# Fitting a nanobody to a helix-turn-helix DNA-binding protein

The site on this helix-turn-helix (HTH) DNA-binding protein poses a mixed chemical problem. Its helices and loops place nonpolar side chains beside charged groups and exposed backbone, so a binder must cover greasy surface without leaving polar atoms stranded away from water.

Target sequence: MAGVRLKSHARIVITAVMEQEGWSQARVAANARCSKAFVGHLISGRRDSCTPELAARIARSLGVSPRVLFAASVSSDR

Starting nanobody (VHH) sequence: QLQLVESGGGLVQPGGSLRLSCEASGFTVSTYDIGWYRQAPGKQRELVAYITRNGVGAYADSVKGRFTISRDNAKNTVYLQMNSLRPEDTAIYYCAKYEPYSYNGADDYWGKGTPVTVSS

In silico complex, binder last:
């Protein structure tokens, strides 16, 4: 399984960038080609994982490094 | 060869201030995201403050209003101004550089850290 997991501190970076730039969850989602609900769930903590491709698009939409937001998932896989 | 060198740590009483510096060499600091992290003994390393390439600063809730991250591009240095220090701020403080587009798991470049002790 290939996936990435949101780091515990990622939400502070996401919210700070959105606040300063005046970007809505809908705009971030549109640029990342995902649902607005998904962006909201990442920020709220209801979801913390996604595909590496989506993670990269979200980071690009925010203008930040993907590594500050996400790390490789090691959830039960060996 | 890429380097990040932290400095400015030390022993300070509660309520005091310190200014940490993270001097970069081998790369231009303004083209990367830079983070300040801290790690107390027995605890996980945690993000304290982060500055994006575009100059947007972000702060952990525990330090908002007390710490300020800034960048001096002419000196190729990122600073962390720490005011109203508390004993729970005691940790080794590290700065880190983040690749703008890399997700491949390559290690970020970390400095050696600068110890900060807040004790009465």
């Amino acid at each position: 399984m290939a996936g990435v997991r949101l780091k515990s501190h990622a939400r502070i970076v996401i919210t700070a960038v959105m606040e300063q730039e005046g970007w809505s969850q809908a705009r971030v989602a549109a640029n990342a080609r995902c649902s607005k609900a998904f962006v909201g769930h990442l920020i709220s903590g209801r979801r913390d994982s996604c595909t590496p491709e989506l993670a990269a698009r979200i980071a690009r939409s925010l203008g930040v490094s993907p590594r500050v937001l996400f790390a490789a998932s090691v959830s039960s896989d060996r | 060869q890429l380097q990040l060198v932290e400095s400015g740590g030390g022993l300070v009483q509660p309520g005091g201030s310190l200014r940490l510096s993270c001097e970069a060499s081998g790369f231009t600091v303004s083209t990367y995201d830079i983070g300040w992290y801290r790690q107390a003994p027995g605890k996980q390393r945690e993000l304290v403050a982060y500055i994006t390439r575009n100059g947007v600063g972000a702060y952990a809730d525990s330090v908002k209003g007390r710490f300020t991250i800034s960048r001096d591009n002419a000196k190729n240095t990122v600073y962390l101004q720490m005011n109203s220090l508390r004993p729970e701020d005691t940790a080794i403080y590290y700065c880190a550089k983040y690749e703008p587009y890399s997700y491949n798991g390559a290690d970020d470049y970390w400095g050696k850290g600068t110890p900060v002790t807040v004790s009465s």

Residues are numbered sequentially along each chain, not by an antibody scheme, and CDR1, CDR2 and CDR3 are the nanobody's variable loops. All structures and binding outcomes here are computed, not measured. Each round makes one replacement in the incumbent, the best design so far, and is judged against it.

## Round 1: A58W

What happens when the binder's small Ala58, in CDR2, becomes tryptophan?

Result: The variant comes out behind in the prediction. Ala58 rests against target Val13, whereas the tryptophan variant cannot be placed reliably on the target. There may be too little room beside this helix for an indole ring.

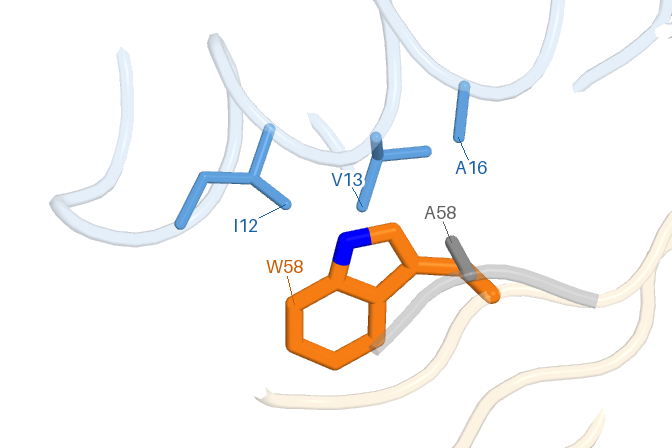
A58W near target Ile12, Val13 and Ala16, with the old side chain gray, the new one orange and the target's residues blue. In every panel, a dashed line is a polar contact in that particular model; only those that persist from model to model count as bonds in the text.

## Round 2: Y98H

How does histidine compare with the binder's Tyr98 in CDR3?

Result: It gives a poorer predicted binder. Tyr98 lies across target Ser65, Arg67 and Val68. The model settles on no trustworthy arrangement with histidine, whose smaller, more polar ring plausibly covers that patch less well.

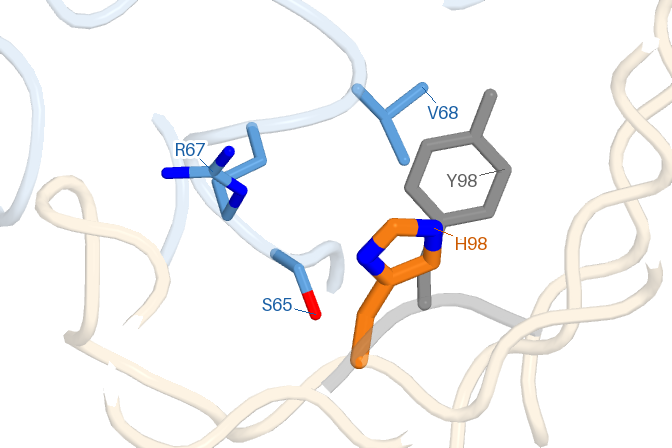
Y98H with target Ser65, Arg67 and Val68.

## Round 3: T52Y

What does tyrosine do in place of the binder's Thr52 in CDR2?

Result: The replacement is predicted to be damaging, so the starting design remains the incumbent. Thr52 only grazes target Val17 and Val64, but light contact need not mean spare room. Crowding is a possible cause, though the variant's placement is too uncertain to show it.

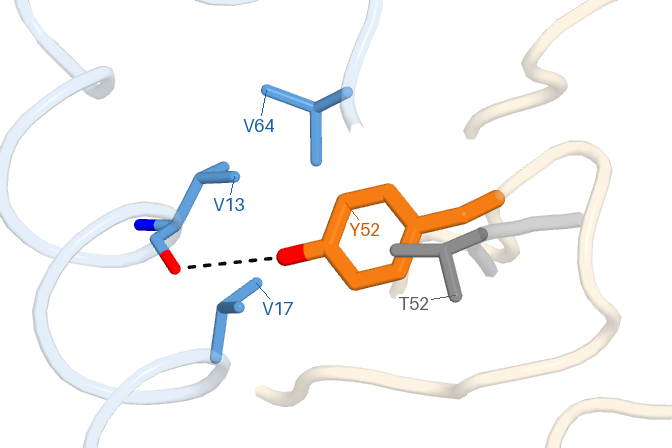
T52Y with target Val13, Val17 and Val64.

## Round 4: Y103L

How does the binder fare when Tyr103, in CDR3, becomes leucine?

Result: It comes out far ahead in the prediction, and Y103L is carried forward. Tyrosine contacts target Val4, Pro52, Pro66 and Phe70. Leucine gives up Val4, keeps the others and adds a backbone hydrogen bond to target Arg67. Elsewhere, binder Asp33 now presses against target Ser65, and binder Thr52 against target Val64. A compact aliphatic side chain seems to fit this nonpolar patch better, perhaps letting the other loops settle closer.

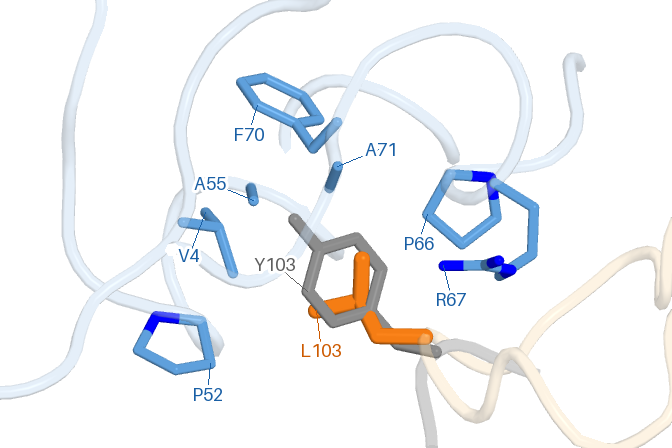
Y103L among target Val4, Pro52, Pro66, Arg67 and Phe70.

## Round 5: P100Y

What follows from exchanging the binder's Pro100, in CDR3, for tyrosine?

Result: The exchange is predicted to be strongly deleterious. Proline skims target Val64, Ser65 and Pro66. Tyrosine reaches target Gly63, but binder Thr52 loses its packing against target Val64. Because proline restricts the backbone, its value here may lie in shaping the loop.

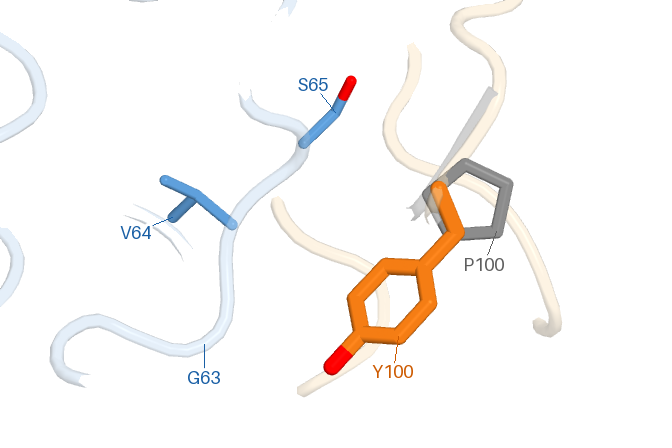
P100Y with target Gly63, Val64 and Ser65.

## Round 6: G105P

What is the effect of proline in place of the binder's Gly105 in CDR3?

Result: This is a better predicted binder, and G105P joins the incumbent. Glycine hardly meets target Arg67, while the proline ring lies against both Arg67 and Asp77. Binder Tyr101 also gains contact with target Arg60, although binder Leu103 loses its backbone hydrogen bond to target Arg67. Added surface and a stiffer loop may outweigh that loss.

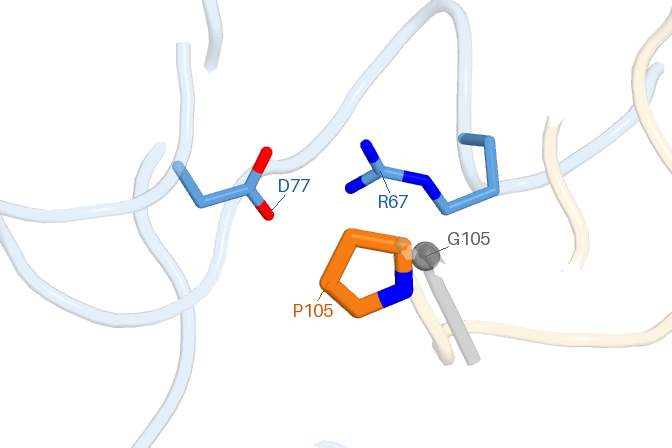
G105P with target Arg67 and Asp77.

## Round 7: D33N

How does the binder respond when Asp33, in CDR1, becomes asparagine?

Result: It falls far behind in the prediction. Aspartate sits against target Val64 and Ser65 and hydrogen-bonds to the Ser65 backbone, while asparagine only brushes this loop. Binder Tyr50 gains contact with target Val64, but binder Thr52, Arg53 and Pro105 lose their links to target Val64, Gly63 and Asp77, respectively. Despite its similar shape, a neutral amide is probably a weaker partner than a carboxylate for a backbone NH.

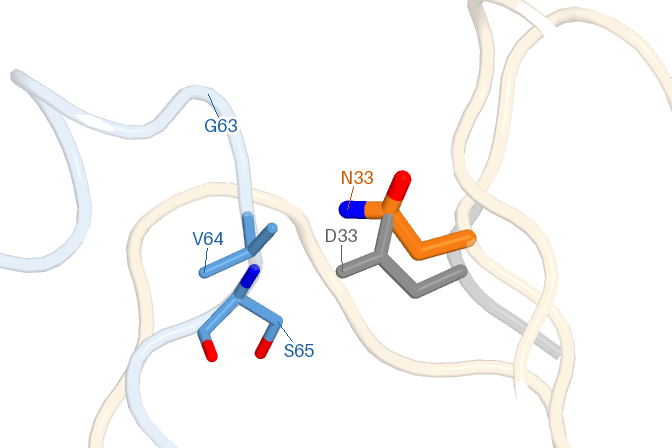
D33N with target Gly63, Val64 and Ser65.

## Round 8: E99D

What comes of shortening the binder's Glu99, in CDR3, to aspartate?

Result: The replacement is predicted to be neutral and is not adopted. Both residues make a backbone hydrogen bond to target Ser65, an interaction that appears indifferent to the length of the acidic side chain.

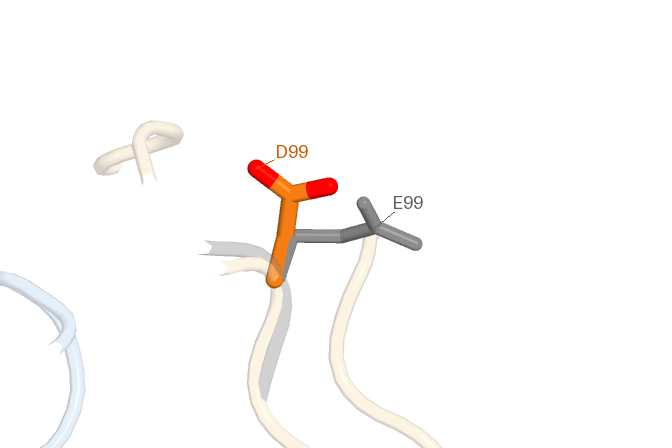
E99D, with no target residue near enough to be drawn.

## Round 9: N104W

How does tryptophan perform in place of the binder's Asn104 in CDR3?

Result: It makes a much poorer predicted binder. Asparagine lightly touches target Arg67, and tryptophan finds no lasting partner. Packing also disappears between binder Thr52 and target Val64, and between binder Pro105 and target Asp77. The bulky ring may disturb the loop while offering nothing in return.

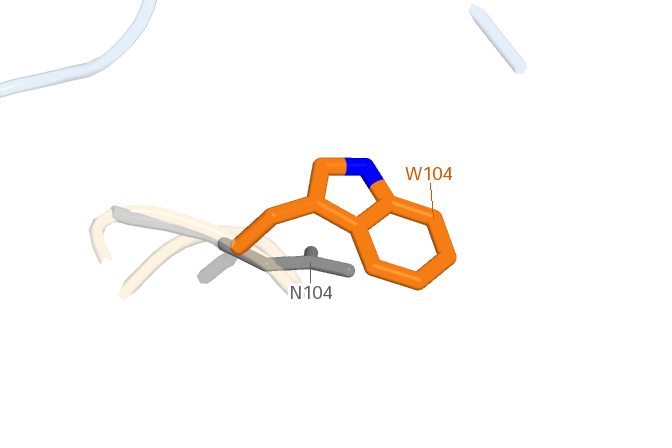
N104W, with no target residue within drawing range.

## Round 10: N54P

What happens when the binder's Asn54, in CDR2, becomes proline?

Result: The prediction puts the variant behind. A faint contact with target Gly63 fades, and binder Arg53 loses its hydrogen bond to that residue's backbone. Binder Asp33 and Thr52 also stop packing against target Ser65 and Val64. Proline's constrained backbone may bend CDR2 away from a useful shape.

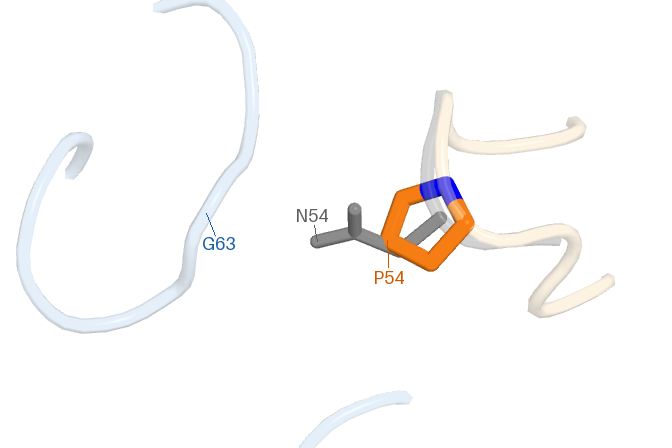
N54P with target Gly63.

## Round 11: L103I

How does isoleucine compare with the binder's Leu103 in CDR3?

Result: The two are about level in the prediction, and leucine stays. In the incumbent, leucine contacts target Pro52 and Pro66, whereas isoleucine contacts target Val4 and Pro66. Together with round 4, this suggests that the patch prefers a medium aliphatic side chain to tyrosine, with either branching pattern.

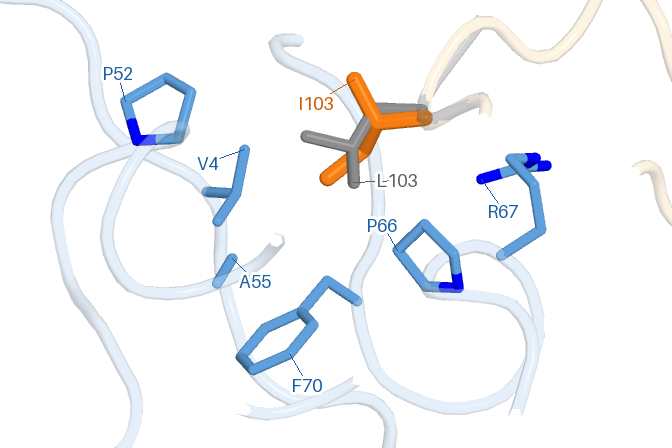
L103I among target Val4, Pro52, Pro66 and Phe70.

## Round 12: Y59F

What is the effect of changing the binder's Tyr59, in CDR2, to phenylalanine?

Result: The change is predicted to be tolerated, with no clear gain, so the incumbent stands. Either ring merely grazes target Ile12, and the hydroxyl seems to contribute little to the interface.

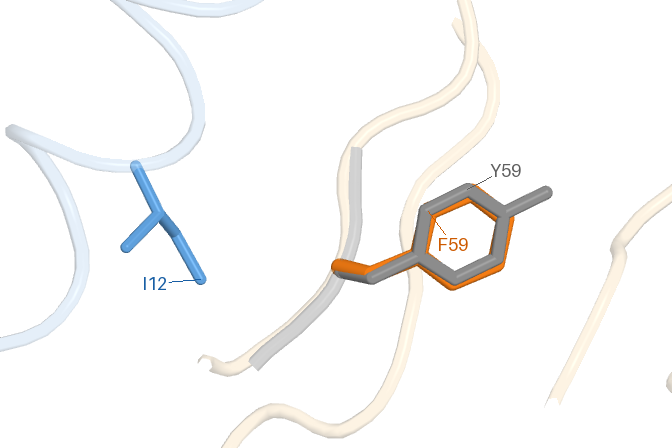
Y59F with target Ile12.

## Round 13: Y50W

How does the binder fare with tryptophan in place of Tyr50 in CDR2?

Result: The replacement is predicted to be highly damaging. Tyrosine spans target Val13 and Val68, but tryptophan retains only Val68. Binder Asp33 and Asp108 also lose packing against target Ser65 and Arg67, respectively. The larger ring probably fits the two valines poorly and shifts the rest of the interface.

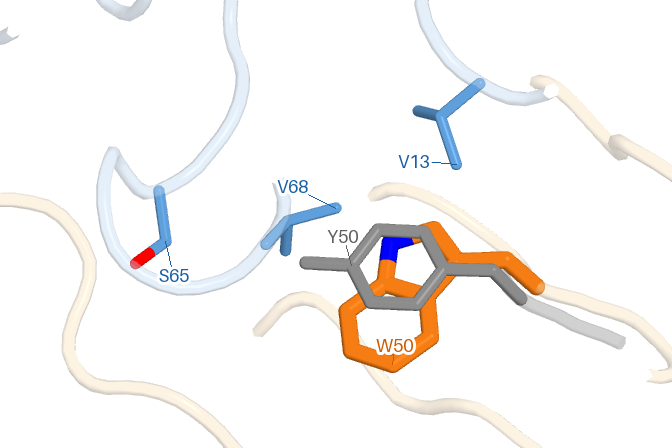
Y50W with target Val13, Ser65 and Val68.

## Round 14: T52F

What does phenylalanine do in place of the binder's Thr52 in CDR2?

Result: This variant comes out far behind in the prediction. Phenylalanine keeps threonine's contact with target Val64 and adds Val13, while binder Leu103 reaches target Val4. However, binder Ala58 loses target Val13, and binder Asp108 no longer packs against target Arg67. Taken with T52Y, this suggests that an aromatic ring here displaces its neighbors.

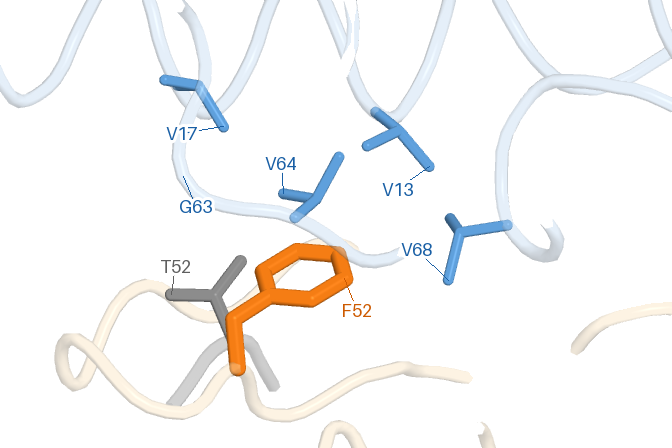
T52F among target Val13, Val17, Val64 and Val68.

## Round 15: D108E

What comes of lengthening the binder's Asp108, in CDR3, to glutamate?

Result: The longer acid gives a poorer predicted binder. Like aspartate, it lies against target Arg67 and forms a salt bridge with it, and it also pairs with target Lys7. Yet binder Asp33, Thr52 and Pro105 lose packing against target Ser65, Val64 and Asp77, respectively. The added charge pair apparently fails to repay a looser fit elsewhere.

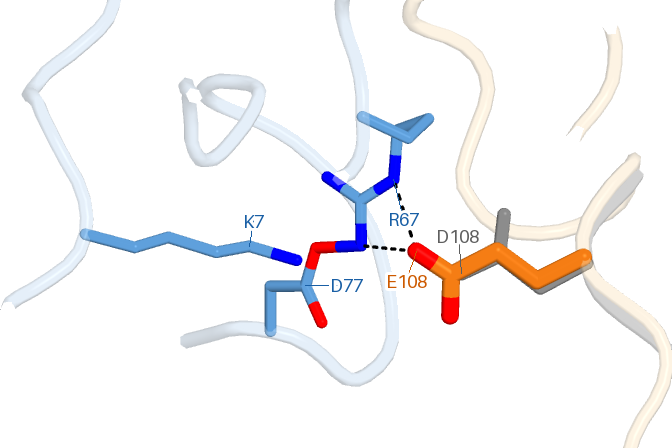
D108E with target Lys7, Arg67 and Asp77.

## Round 16: Y101H

How does histidine perform in place of the binder's Tyr101 in CDR3?

Result: Predicted binding is essentially unchanged, and tyrosine is retained. Both rings rest against target Arg60, which suggests that either flat side chain can serve there.

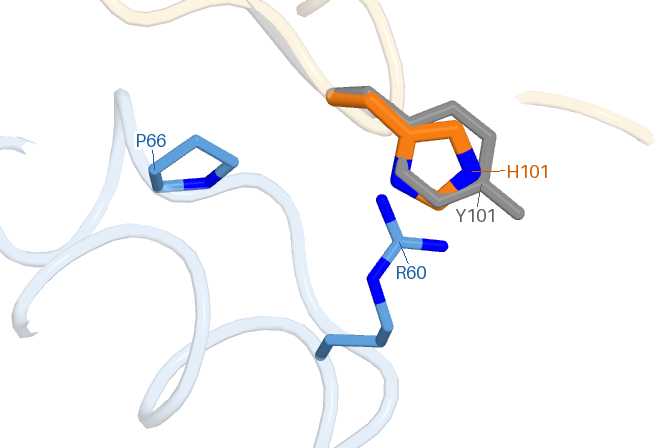
Y101H with target Arg60 and Pro66.

## Round 17: D108G

What happens when the binder's Asp108, in CDR3, becomes glycine?

Result: The replacement is predicted to be severely deleterious. The salt bridge and packing with target Arg67 vanish, and binder Pro105 parts from target Asp77. Since glutamate keeps the bridge and costs less in the prediction, the negative charge seems to matter most, with side-chain length refining the fit.

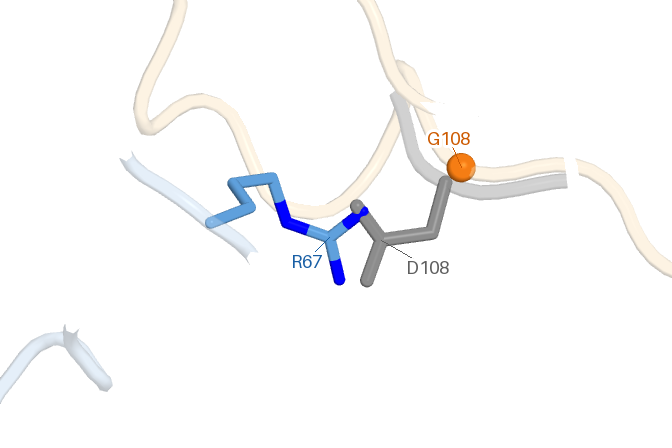
D108G with target Arg67.

## Round 18: G57T

How does the binder respond when Gly57, in CDR2, becomes threonine?

Result: The change is predicted to be beneficial, and G57T is carried forward. Glycine makes only glancing contact with target Ala16. Threonine forms a backbone hydrogen bond to target Gln20, and binder Val56 gains contact with target Glu21. As the new bond involves backbone, threonine may help by steadying the loop beside this helix.

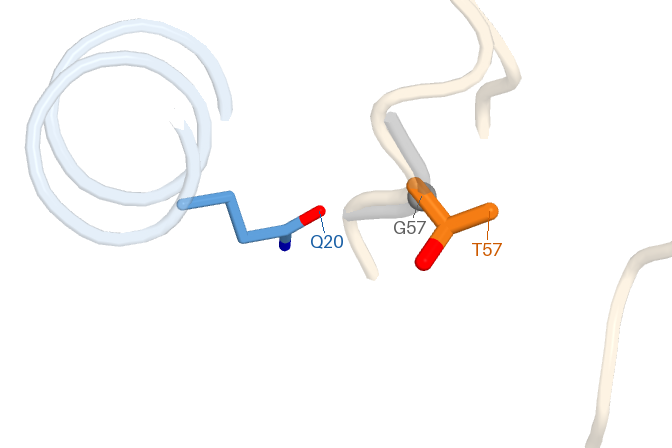
G57T with target Gln20.

## Round 19: Y98V

What follows from exchanging the binder's Tyr98, in CDR3, for valine?

Result: The variant trails the incumbent by a wide margin in the prediction. Tyrosine covers target Ser65, Arg67 and Val68, while valine yields no dependable model from which to read contacts. With histidine also behind, the position appears to need tyrosine's reach and broad ring.

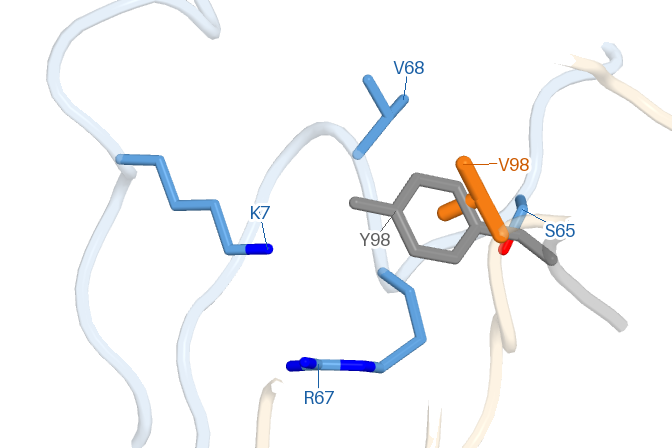
Y98V overlaid on the earlier design's pose, with target Lys7, Ser65, Arg67 and Val68.

## The resulting design

The best design carries Y103L, G105P and G57T. It is a far better predicted binder than the start, and its interface is modelled with confidence.

Final sequence: QLQLVESGGGLVQPGGSLRLSCEASGFTVSTYDIGWYRQAPGKQRELVAYITRNGVTAYADSVKGRFTISRDNAKNTVYLQMNSLRPEDTAIYYCAKYEPYSLNPADDYWGKGTPVTVSS

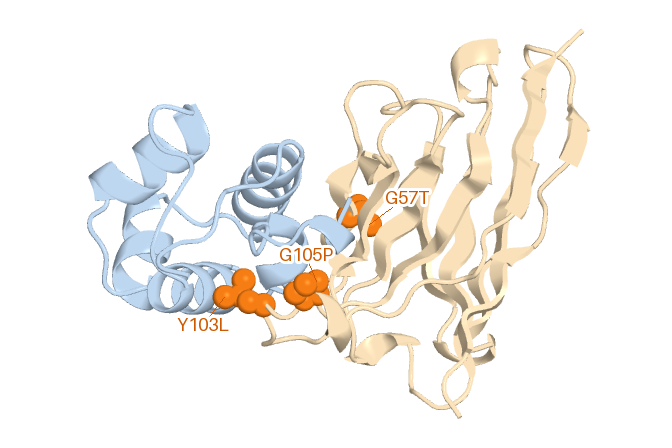
The whole final complex, with the target pale blue, the binder pale orange and the side chains changed by Y103L, G105P and G57T as orange spheres.

## What this target wants from a binder

On the nonpolar surfaces, the predictions favor closely matched size. Binder position 103 suits leucine or isoleucine beside target Pro66. Binder Tyr50 spans target Val13 and Val68, and binder Tyr98 covers target Ser65, Arg67 and Val68. The binder's small Thr52 and Ala58 fit against target Val64 and Val13.

For the polar groups, they favor aspartate at binder position 33, facing the target's Ser65 backbone, and at 108, paired with target Arg67. Loop shape also appears to count: the preferred binder has prolines at 100 and 105, asparagines at 54 and 104, and threonine at 57, with Arg53 hydrogen-bonded to the target's Gly63 backbone. Binder positions 99, 59 and 101 accept the conservative replacements tried.

The predictions argue against aromatic bulk at binder positions 52, 58, 100 and 104, tryptophan at 50, a smaller residue at 98, proline at 54, and removing the charge at 33 or 108. They also disfavor replacements such as T52F and D108E, which gain a local contact while loosening the fit elsewhere.